# Side-chain changes in a minibinder against a DUF6194 protein

The target is a bacterial DUF6194 domain-containing protein.

Target sequence: MNEVSPIKIIDFCLKNLDHTVLINAWGEKVVFYNPNGSLKRGIYVLTVKEKDGANDKSSHLDREAIFRVNIGIKKNTFTNMFGAIPKRPSAGKVIDMNFDFTEINKIIPHPVYGWMAWVCVLNPSELLFEQFKLLILESYNLAVEKYNLKYESEFR

Starting binder sequence: MSRRRRVLEVIVKVVIIDGKKRVKVYQYVEYEDGTVDLDVDVYHNAQEAAKALGDGDVVADLE

A model of the two together, with the target as the first chain:
């Protein structure tokens, strides 16, 4: 009742966001925007990471039943939530912000990709996930815009 | 009056900088006035480049 599973989060995206597909990429389960199946993968909407990686291990995802949901959002949305966009970290390091990257059920900057306005949450509750859905929709709308500008954009 | 641009071409190369592999991305972009610019960025690896560009296909051939 309290926690939303990775499967349910992914199913929410695939069911409610048009033209999304689930593909494994770089050690994550990834929801890509890929209209008409024209791309090998697509444009990022949401990722789920369930195990630590060589360059992304600060969330201690190797703990039992821990996972992290990750999305890219607008820079303005990021700065309204957290303040200034952090500097890019060195490889294998994390952003220079005072967050506990192992904390569950809290929306925080992405430890590695926060400098690109990525955010994440570990093991969200159902209540927090309802709030997080708004950010997921923002990520989806950005993905549609990025796809159109790169693959189908027409100047008007 | 929004300044729109589109990506004409993306070129991705693996390069060695300071003895370490990096991913260098060249993006040729066209603005509405017909100006074409070249944006160049260097990333630690393919995943970083993909997430920075939001595009899982930009580095698909580097696997």
């Amino acid at each position: 009742m309290n926690e939303v599973s990775p499967i349910k989060i992914i199913d929410f995206c695939l069911k409610n966001l048009d033209h999304t597909v689930l593909i494994n990429a770089w050690g994550e389960k990834v929801v890509f925007y890929n209209p008409n199946g024209s791309l090998k993968r697509g444009i990022y909407v949401l990722t789920v990471k369930e195990k630590d990686g060589a360059n992304d291990k600060s969330s201690h995802l190797d703990r039992e039943a821990i996972f992290r949901v990750n999305i890219g959002i607008k820079k303005n949305t990021f700065t309204n939530m957290f303040g200034a966009i952090p500097k890019r970290p060195s490889a294998g390091k994390v952003i220079d912000m005072n967050f506990d990257f192992t904390e569950i059920n809290k929306i925080i900057p992405h430890p590695v990709y926060g400098w690109m306005a990525w955010v994440c949450v570990l093991n969200p509750s159902e209540l927090l996930f309802e709030q997080f859905k708004l950010l997921i929709l923002e990520s989806y709308n950005l993905a549609v815009e990025k796809y159109n500008l790169k693959y189908e954009s027409e100047f008007r | 009056m929004s300044r729109r641009r589109r990506v004409l071409e993306v070129i991705v190369k693996v390069v060695i900088i300071d003895g370490k592999k990096r991913v260098k991305v060249y993006q040729y972009v066209e603005y509405e006035d017909g100006t074409v610019d070249l944006d160049v960025d260097v990333y630690h690896n393919a995943q970083e480049a993909a997430k920075a560009l939001g595009d899982g296909d930009v580095v698909a051939d580097l696997e």

All structures and binding effects here are computational predictions, with no experimental measurement behind them.

## 1. Glu30Gln/Glu48Val/Ala50Asn

The Glu30Gln/Glu48Val/Ala50Asn variant shows greatly reduced predicted binding and cannot be docked reliably. In the parent sequence, Glu30 touches target Phe155, Glu48 forms a salt bridge with target Arg88, and Ala50 sits against target Trp26 and Tyr44. Losing the charge pair or crowding those rings could each be responsible. The starting sequence stays.

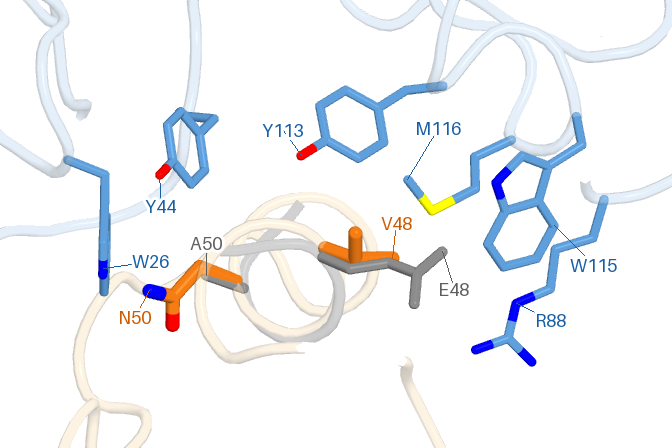
Glu48Val and Ala50Asn laid onto the parent's pose near target Trp26, Tyr44 and Arg88, with old side chains gray, new ones orange and target residues blue. Dashes in these pictures mark polar contacts in a single prediction; the description keeps to bonds found in a majority of the models.

## 2. Arg6Glu/Lys51Tyr

Next comes Arg6Glu/Lys51Tyr, which enhances predicted binding. Lys51, in the first helix, forms a salt bridge with target Glu28 beside Tyr44, Tyr113 and Trp118. Tyrosine keeps these neighbors and hydrogen-bonds to Glu28 and Thr47, a plausible fit for an aromatic pocket with polar partners. Position 6 trades target Phe155 for Ser153, and binder Val7 gains a backbone hydrogen bond with target Leu149. The credit cannot be divided, and both substitutions enter the parent sequence.

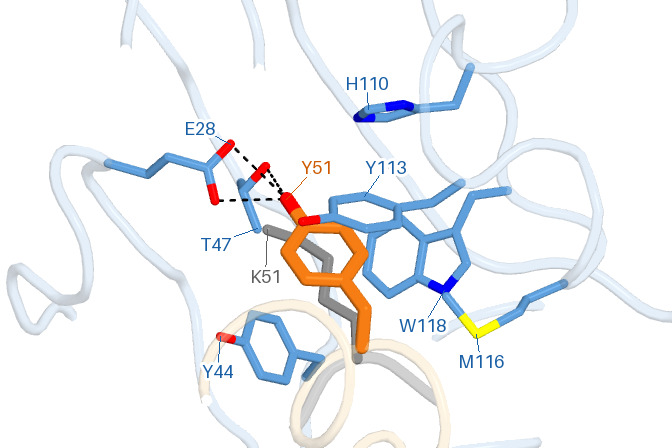
Lys51Tyr among target Glu28, Tyr44, Thr47, Tyr113 and Trp118.

## 3. Arg4Phe/Gln47Phe

With Arg4Phe/Gln47Phe present, the binder's hold is expected to loosen sharply. Arg4 rests on target Leu149, whereas Phe4 finds no lasting partner. Phe47 still meets target Trp26 but cannot make the glutamine's hydrogen bond to Glu28. Either loss may matter, and the pair is dropped.

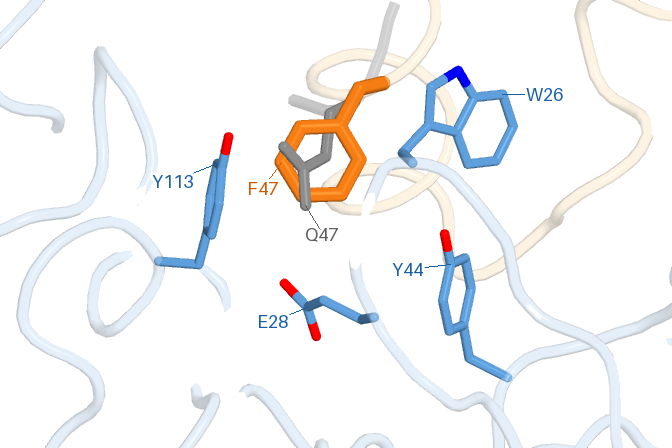
Gln47Phe beside target Trp26 and Glu28.

## 4. Asp57Glu

Predicted affinity after Asp57Glu is reduced. This loop aspartate hydrogen-bonds to the backbone of target Lys40, Arg41 and Gly42. Glutamate reaches target Tyr151 but loses the Gly42 bond, suggesting that one extra methylene puts the carboxylate out of register. Asp57 stays.

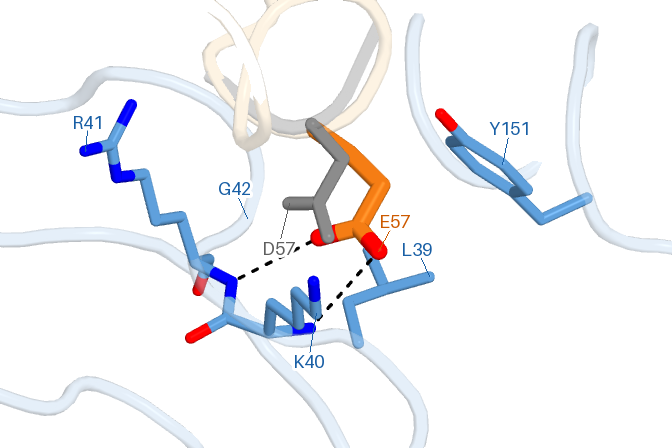
Asp57Glu with target Leu39, Lys40, Arg41, Gly42 and Tyr151.

## 5. Glu6Lys

The Glu6Lys variant shows improved binding in the model. This first-strand position moves from target Ser153 to Phe155, while binder Arg4 and Glu32 pick up target Arg156 and Phe155, respectively. Lysine's long aliphatic stem probably suits the ring better than glutamate does. Although binder Asp61 loses a salt bridge to target Lys40, Lys6 is carried forward.

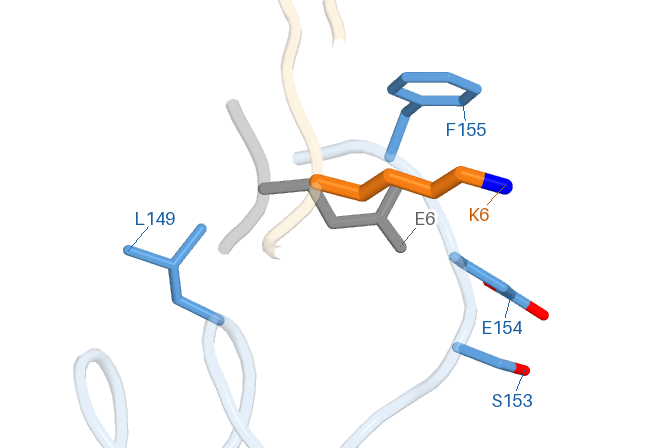
Glu6Lys near target Ser153, Glu154 and Phe155.

## 6. Lys6Tyr/Val10Thr/Val14Ile

Here Lys6Tyr/Val10Thr/Val14Ile is examined, and predicted binding is enhanced. Where lysine meets only target Phe155, tyrosine spreads across Leu149, Phe155 and Arg156. Position 10 merely grazes target Lys150, and position 14 has no persistent contact, before or after. The broad ring is thus the likeliest contributor, though it is not tested alone. All three join the parent sequence.

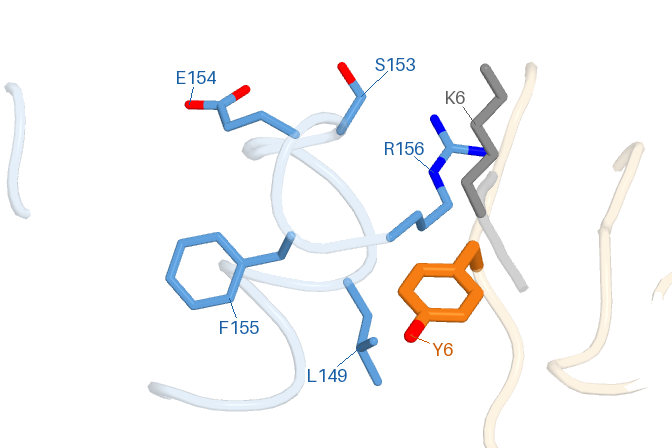
Lys6Tyr against target Leu149, Phe155 and Arg156.

## 7. Asp55Glu

Once Asp55Glu is introduced, the modelled grip weakens greatly. Binder Asp55, in a loop, packs against target Ile43 and Tyr151, pairs with Lys150 and hydrogen-bonds to Tyr151. Glutamate keeps both polar interactions, but the Tyr151 packing goes, as does the bond from binder Val7 to target Leu149. The longer chain may shift how the binder sits. Aspartate is retained.

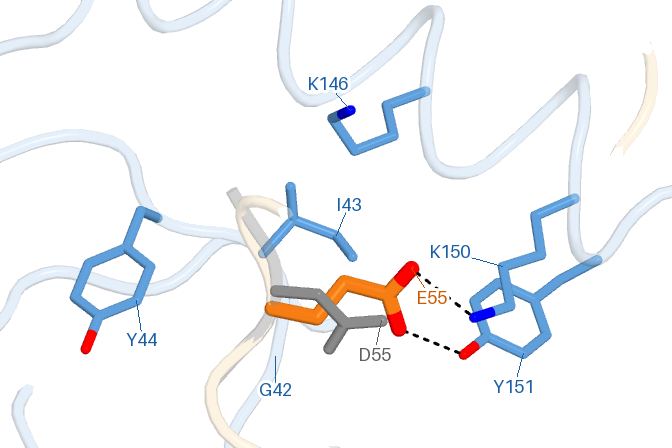
Asp55Glu with target Ile43, Lys150 and Tyr151.

## 8. Asn45Gln

Computed affinity after Asn45Gln falls steeply, and no trustworthy pose emerges. Binder Asn45, just before the first helix, only brushes target Asn55, so its contacts do not explain the result. The parent sequence is unchanged.

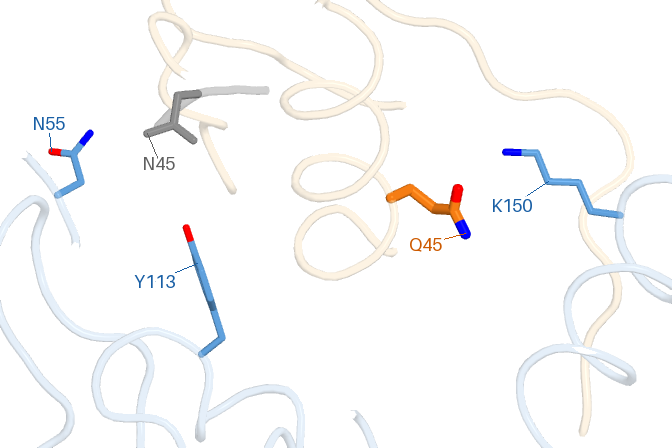
Asn45Gln laid onto the parent's pose, with target Asn55 and Tyr113.

## 9. Asp57Ala

The Asp57Ala variant shows much weaker predicted binding. Alanine keeps only the contact with target Leu39, giving up all the hydrogen bonds to the Lys40–Gly42 backbone, and binder Gly56 also loses its bond to target Arg41. The carboxylate appears to fasten these two loops together, and it stays.

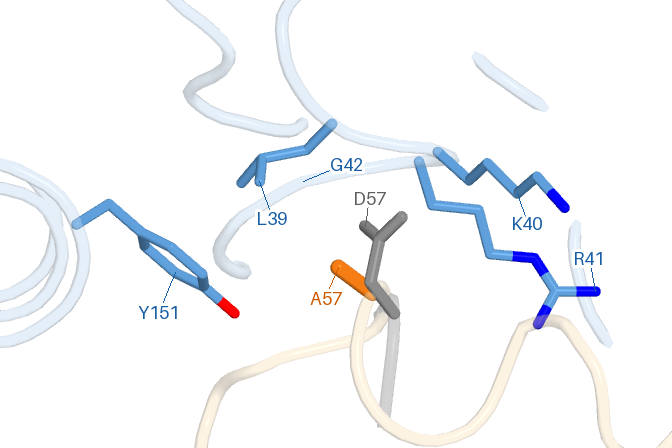
Asp57Ala beside target Leu39, Lys40, Arg41 and Gly42.

## 10. Asp55Gln

The next candidate, Asp55Gln, greatly diminishes predicted binding. Glutamine still touches target Ile43 but has neither the Lys150 salt bridge nor the Tyr151 hydrogen bond. Since glutamate keeps the charge and also fares badly, aspartate's short reach seems important here. Asp55 remains.

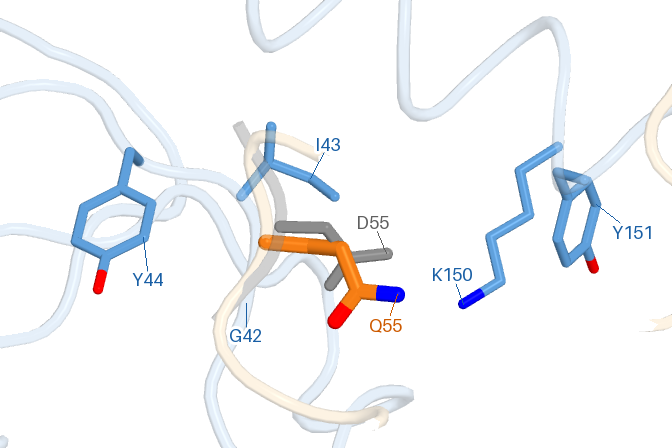
Asp55Gln near target Ile43, Lys150 and Tyr151.

## 11. Tyr43Gly/Tyr51Asn

Given Tyr43Gly/Tyr51Asn, the binder's hold is predicted to slacken drastically, leaving no dependable pose. Asparagine is probably too small to replace Tyr51 among target Tyr44, Tyr113 and Trp118. Binder Tyr43 scarcely meets target Arg88 and Trp115, but glycine could destabilize its strand. The effects cannot be separated, and both tyrosines stay.

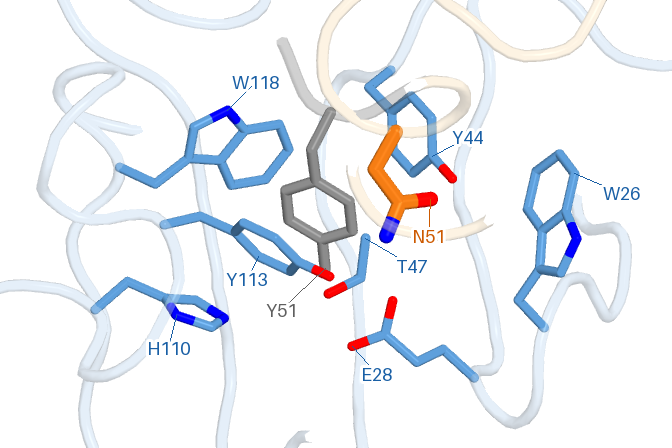
Tyr51Asn laid onto the parent's pose among target Glu28, Tyr44, Tyr113 and Trp118.

## 12. Asn45His

Predicted affinity after Asn45His is essentially unchanged. Histidine turns a glancing contact with target Asn55 into real packing, without evident benefit. Its tolerance argues against bulk alone as the trouble with glutamine. The parent sequence keeps Asn45.

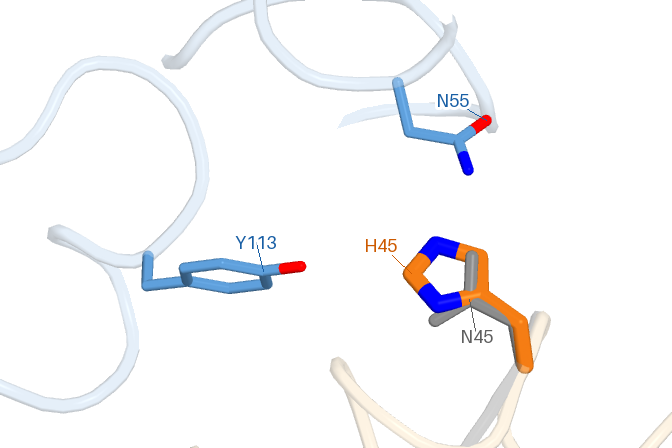
Asn45His with target Asn55 and Tyr113.

## 13. Leu8Val/Arg22Tyr/Tyr51Arg

The Leu8Val/Arg22Tyr/Tyr51Arg variant shows reduced computed binding. Position 8 stays marginal to target Arg156, and position 22 makes no stable contact. Arg51 reaches the aromatic pocket and forms a salt bridge with target Glu28, but lacks tyrosine's hydrogen bonds to Thr47 and Trp118. As with the original lysine, charge pairing may be worth less than the phenol's fit, although other substitutions cloud both comparisons. None is kept.

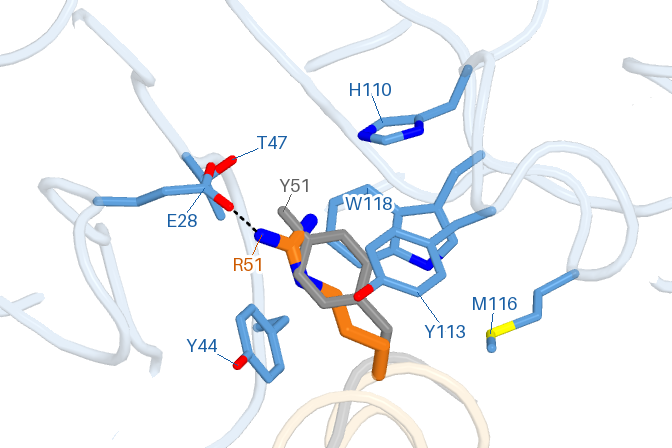
Tyr51Arg among target Glu28, Tyr44, Thr47, Tyr113 and Trp118.

## 14. Gly56Leu

Here the substitution is Gly56Leu, and predicted binding is severely diminished. Binder Gly56 hydrogen-bonds through its backbone to target Arg41 and Gly42. Leucine packs against target Trp26, Phe32 and Arg41 but forfeits both bonds. The loop probably needs glycine's conformational freedom or close approach, and Gly56 stays.

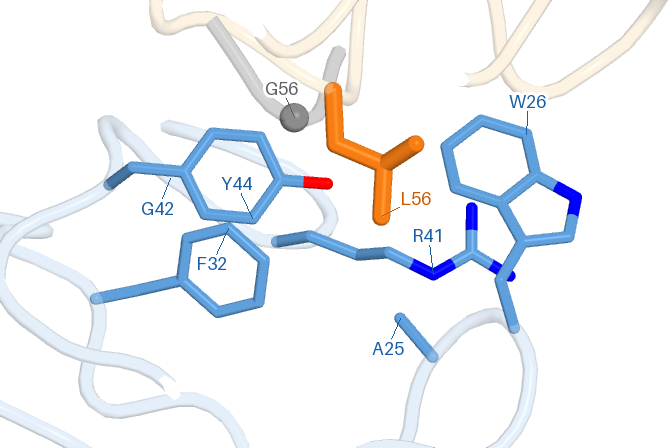
Gly56Leu near target Trp26, Phe32, Arg41 and Gly42.

## 15. Glu30Gly/Gln47Gly/Glu63Asp

With Glu30Gly/Gln47Gly/Glu63Asp in place, the hold is expected to loosen. Terminal Asp63 preserves the salt bridges to target Lys40 and Arg41, and position 30 has no regular partner either way. Gly47 loses the hydrogen bond to target Glu28 and most contact with Trp26. That is a plausible cause, though glycines in a strand and a helix could also weaken the fold. The candidate is set aside.

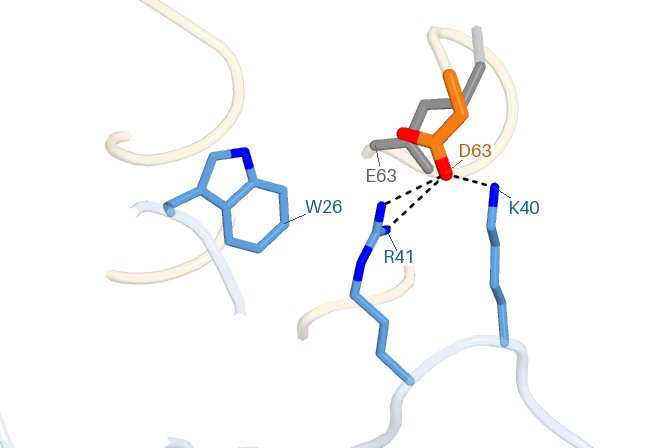
Glu63Asp with target Trp26, Lys40 and Arg41.

## 16. Tyr6Arg/His44Asn

Modelled affinity after Tyr6Arg/His44Asn is reduced. Arg6 keeps target Phe155 and hydrogen-bonds to the Ser153 backbone, but abandons Leu149 and Arg156. Binder Asn44 retains target Ala91 while losing histidine's contact with Ser90. Both positions give up packing, so either may contribute, and neither substitution is adopted.

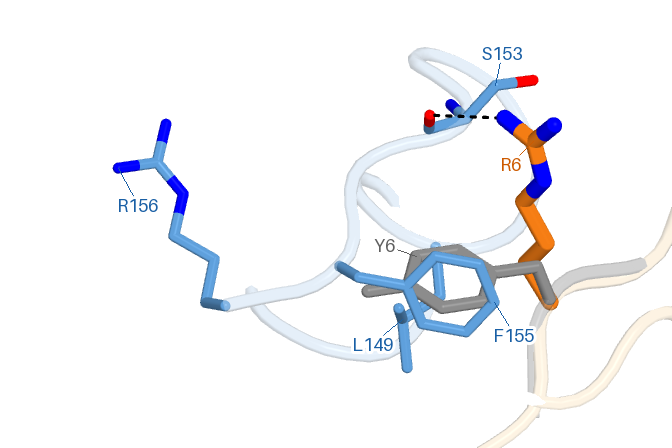
Tyr6Arg near target Leu149, Ser153, Phe155 and Arg156.

## The final design and the target's preferences

The best design is candidate 6, which differs from the start by Arg6Tyr/Val10Thr/Val14Ile/Lys51Tyr. Its predicted binding is far better, and its interface is modelled with confidence.

Final sequence: MSRRRYVLETIVKIVIIDGKKRVKVYQYVEYEDGTVDLDVDVYHNAQEAAYALGDGDVVADLE

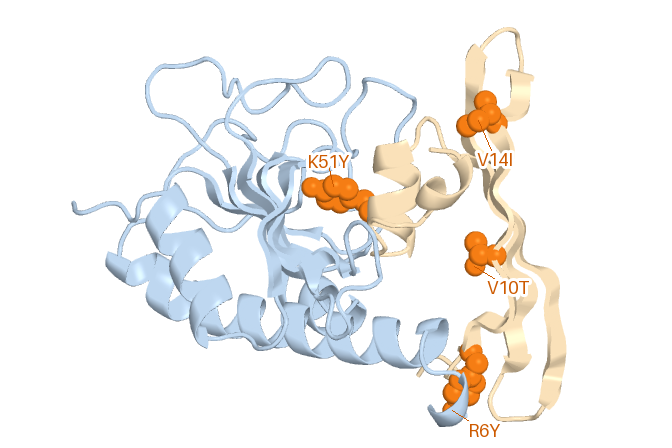
The final complex, with the target pale blue, the binder pale orange and side chains that differ from the start as orange spheres.

The predictions favor a short acid, a glycine and another short acid at binder positions 55–57. Asp55 engages target Lys150 and Tyr151, while Gly56 and Asp57 bond to the target's Lys40–Gly42 backbone. Single substitutions make this the firmest lesson: even glutamate is a predicted loss at either aspartate.

They also favor tyrosine at binder position 51, combining aromatic packing with hydrogen bonds to target Glu28 and Thr47, and at position 6, covering target Leu149, Phe155 and Arg156. Beside Tyr6, the backbone bond from Val7 to target Leu149 disappears in many of the poorer candidates.

On evidence from combined substitutions only, the models prefer binder Gln47 for target Glu28, Glu48 for target Arg88, and a small Ala50 against target Trp26 and Tyr44. They argue against lengthening or neutralizing the loop aspartates, adding bulk at position 56, placing glutamine at position 45, or trading hydrogen bonds for extra hydrophobic contact.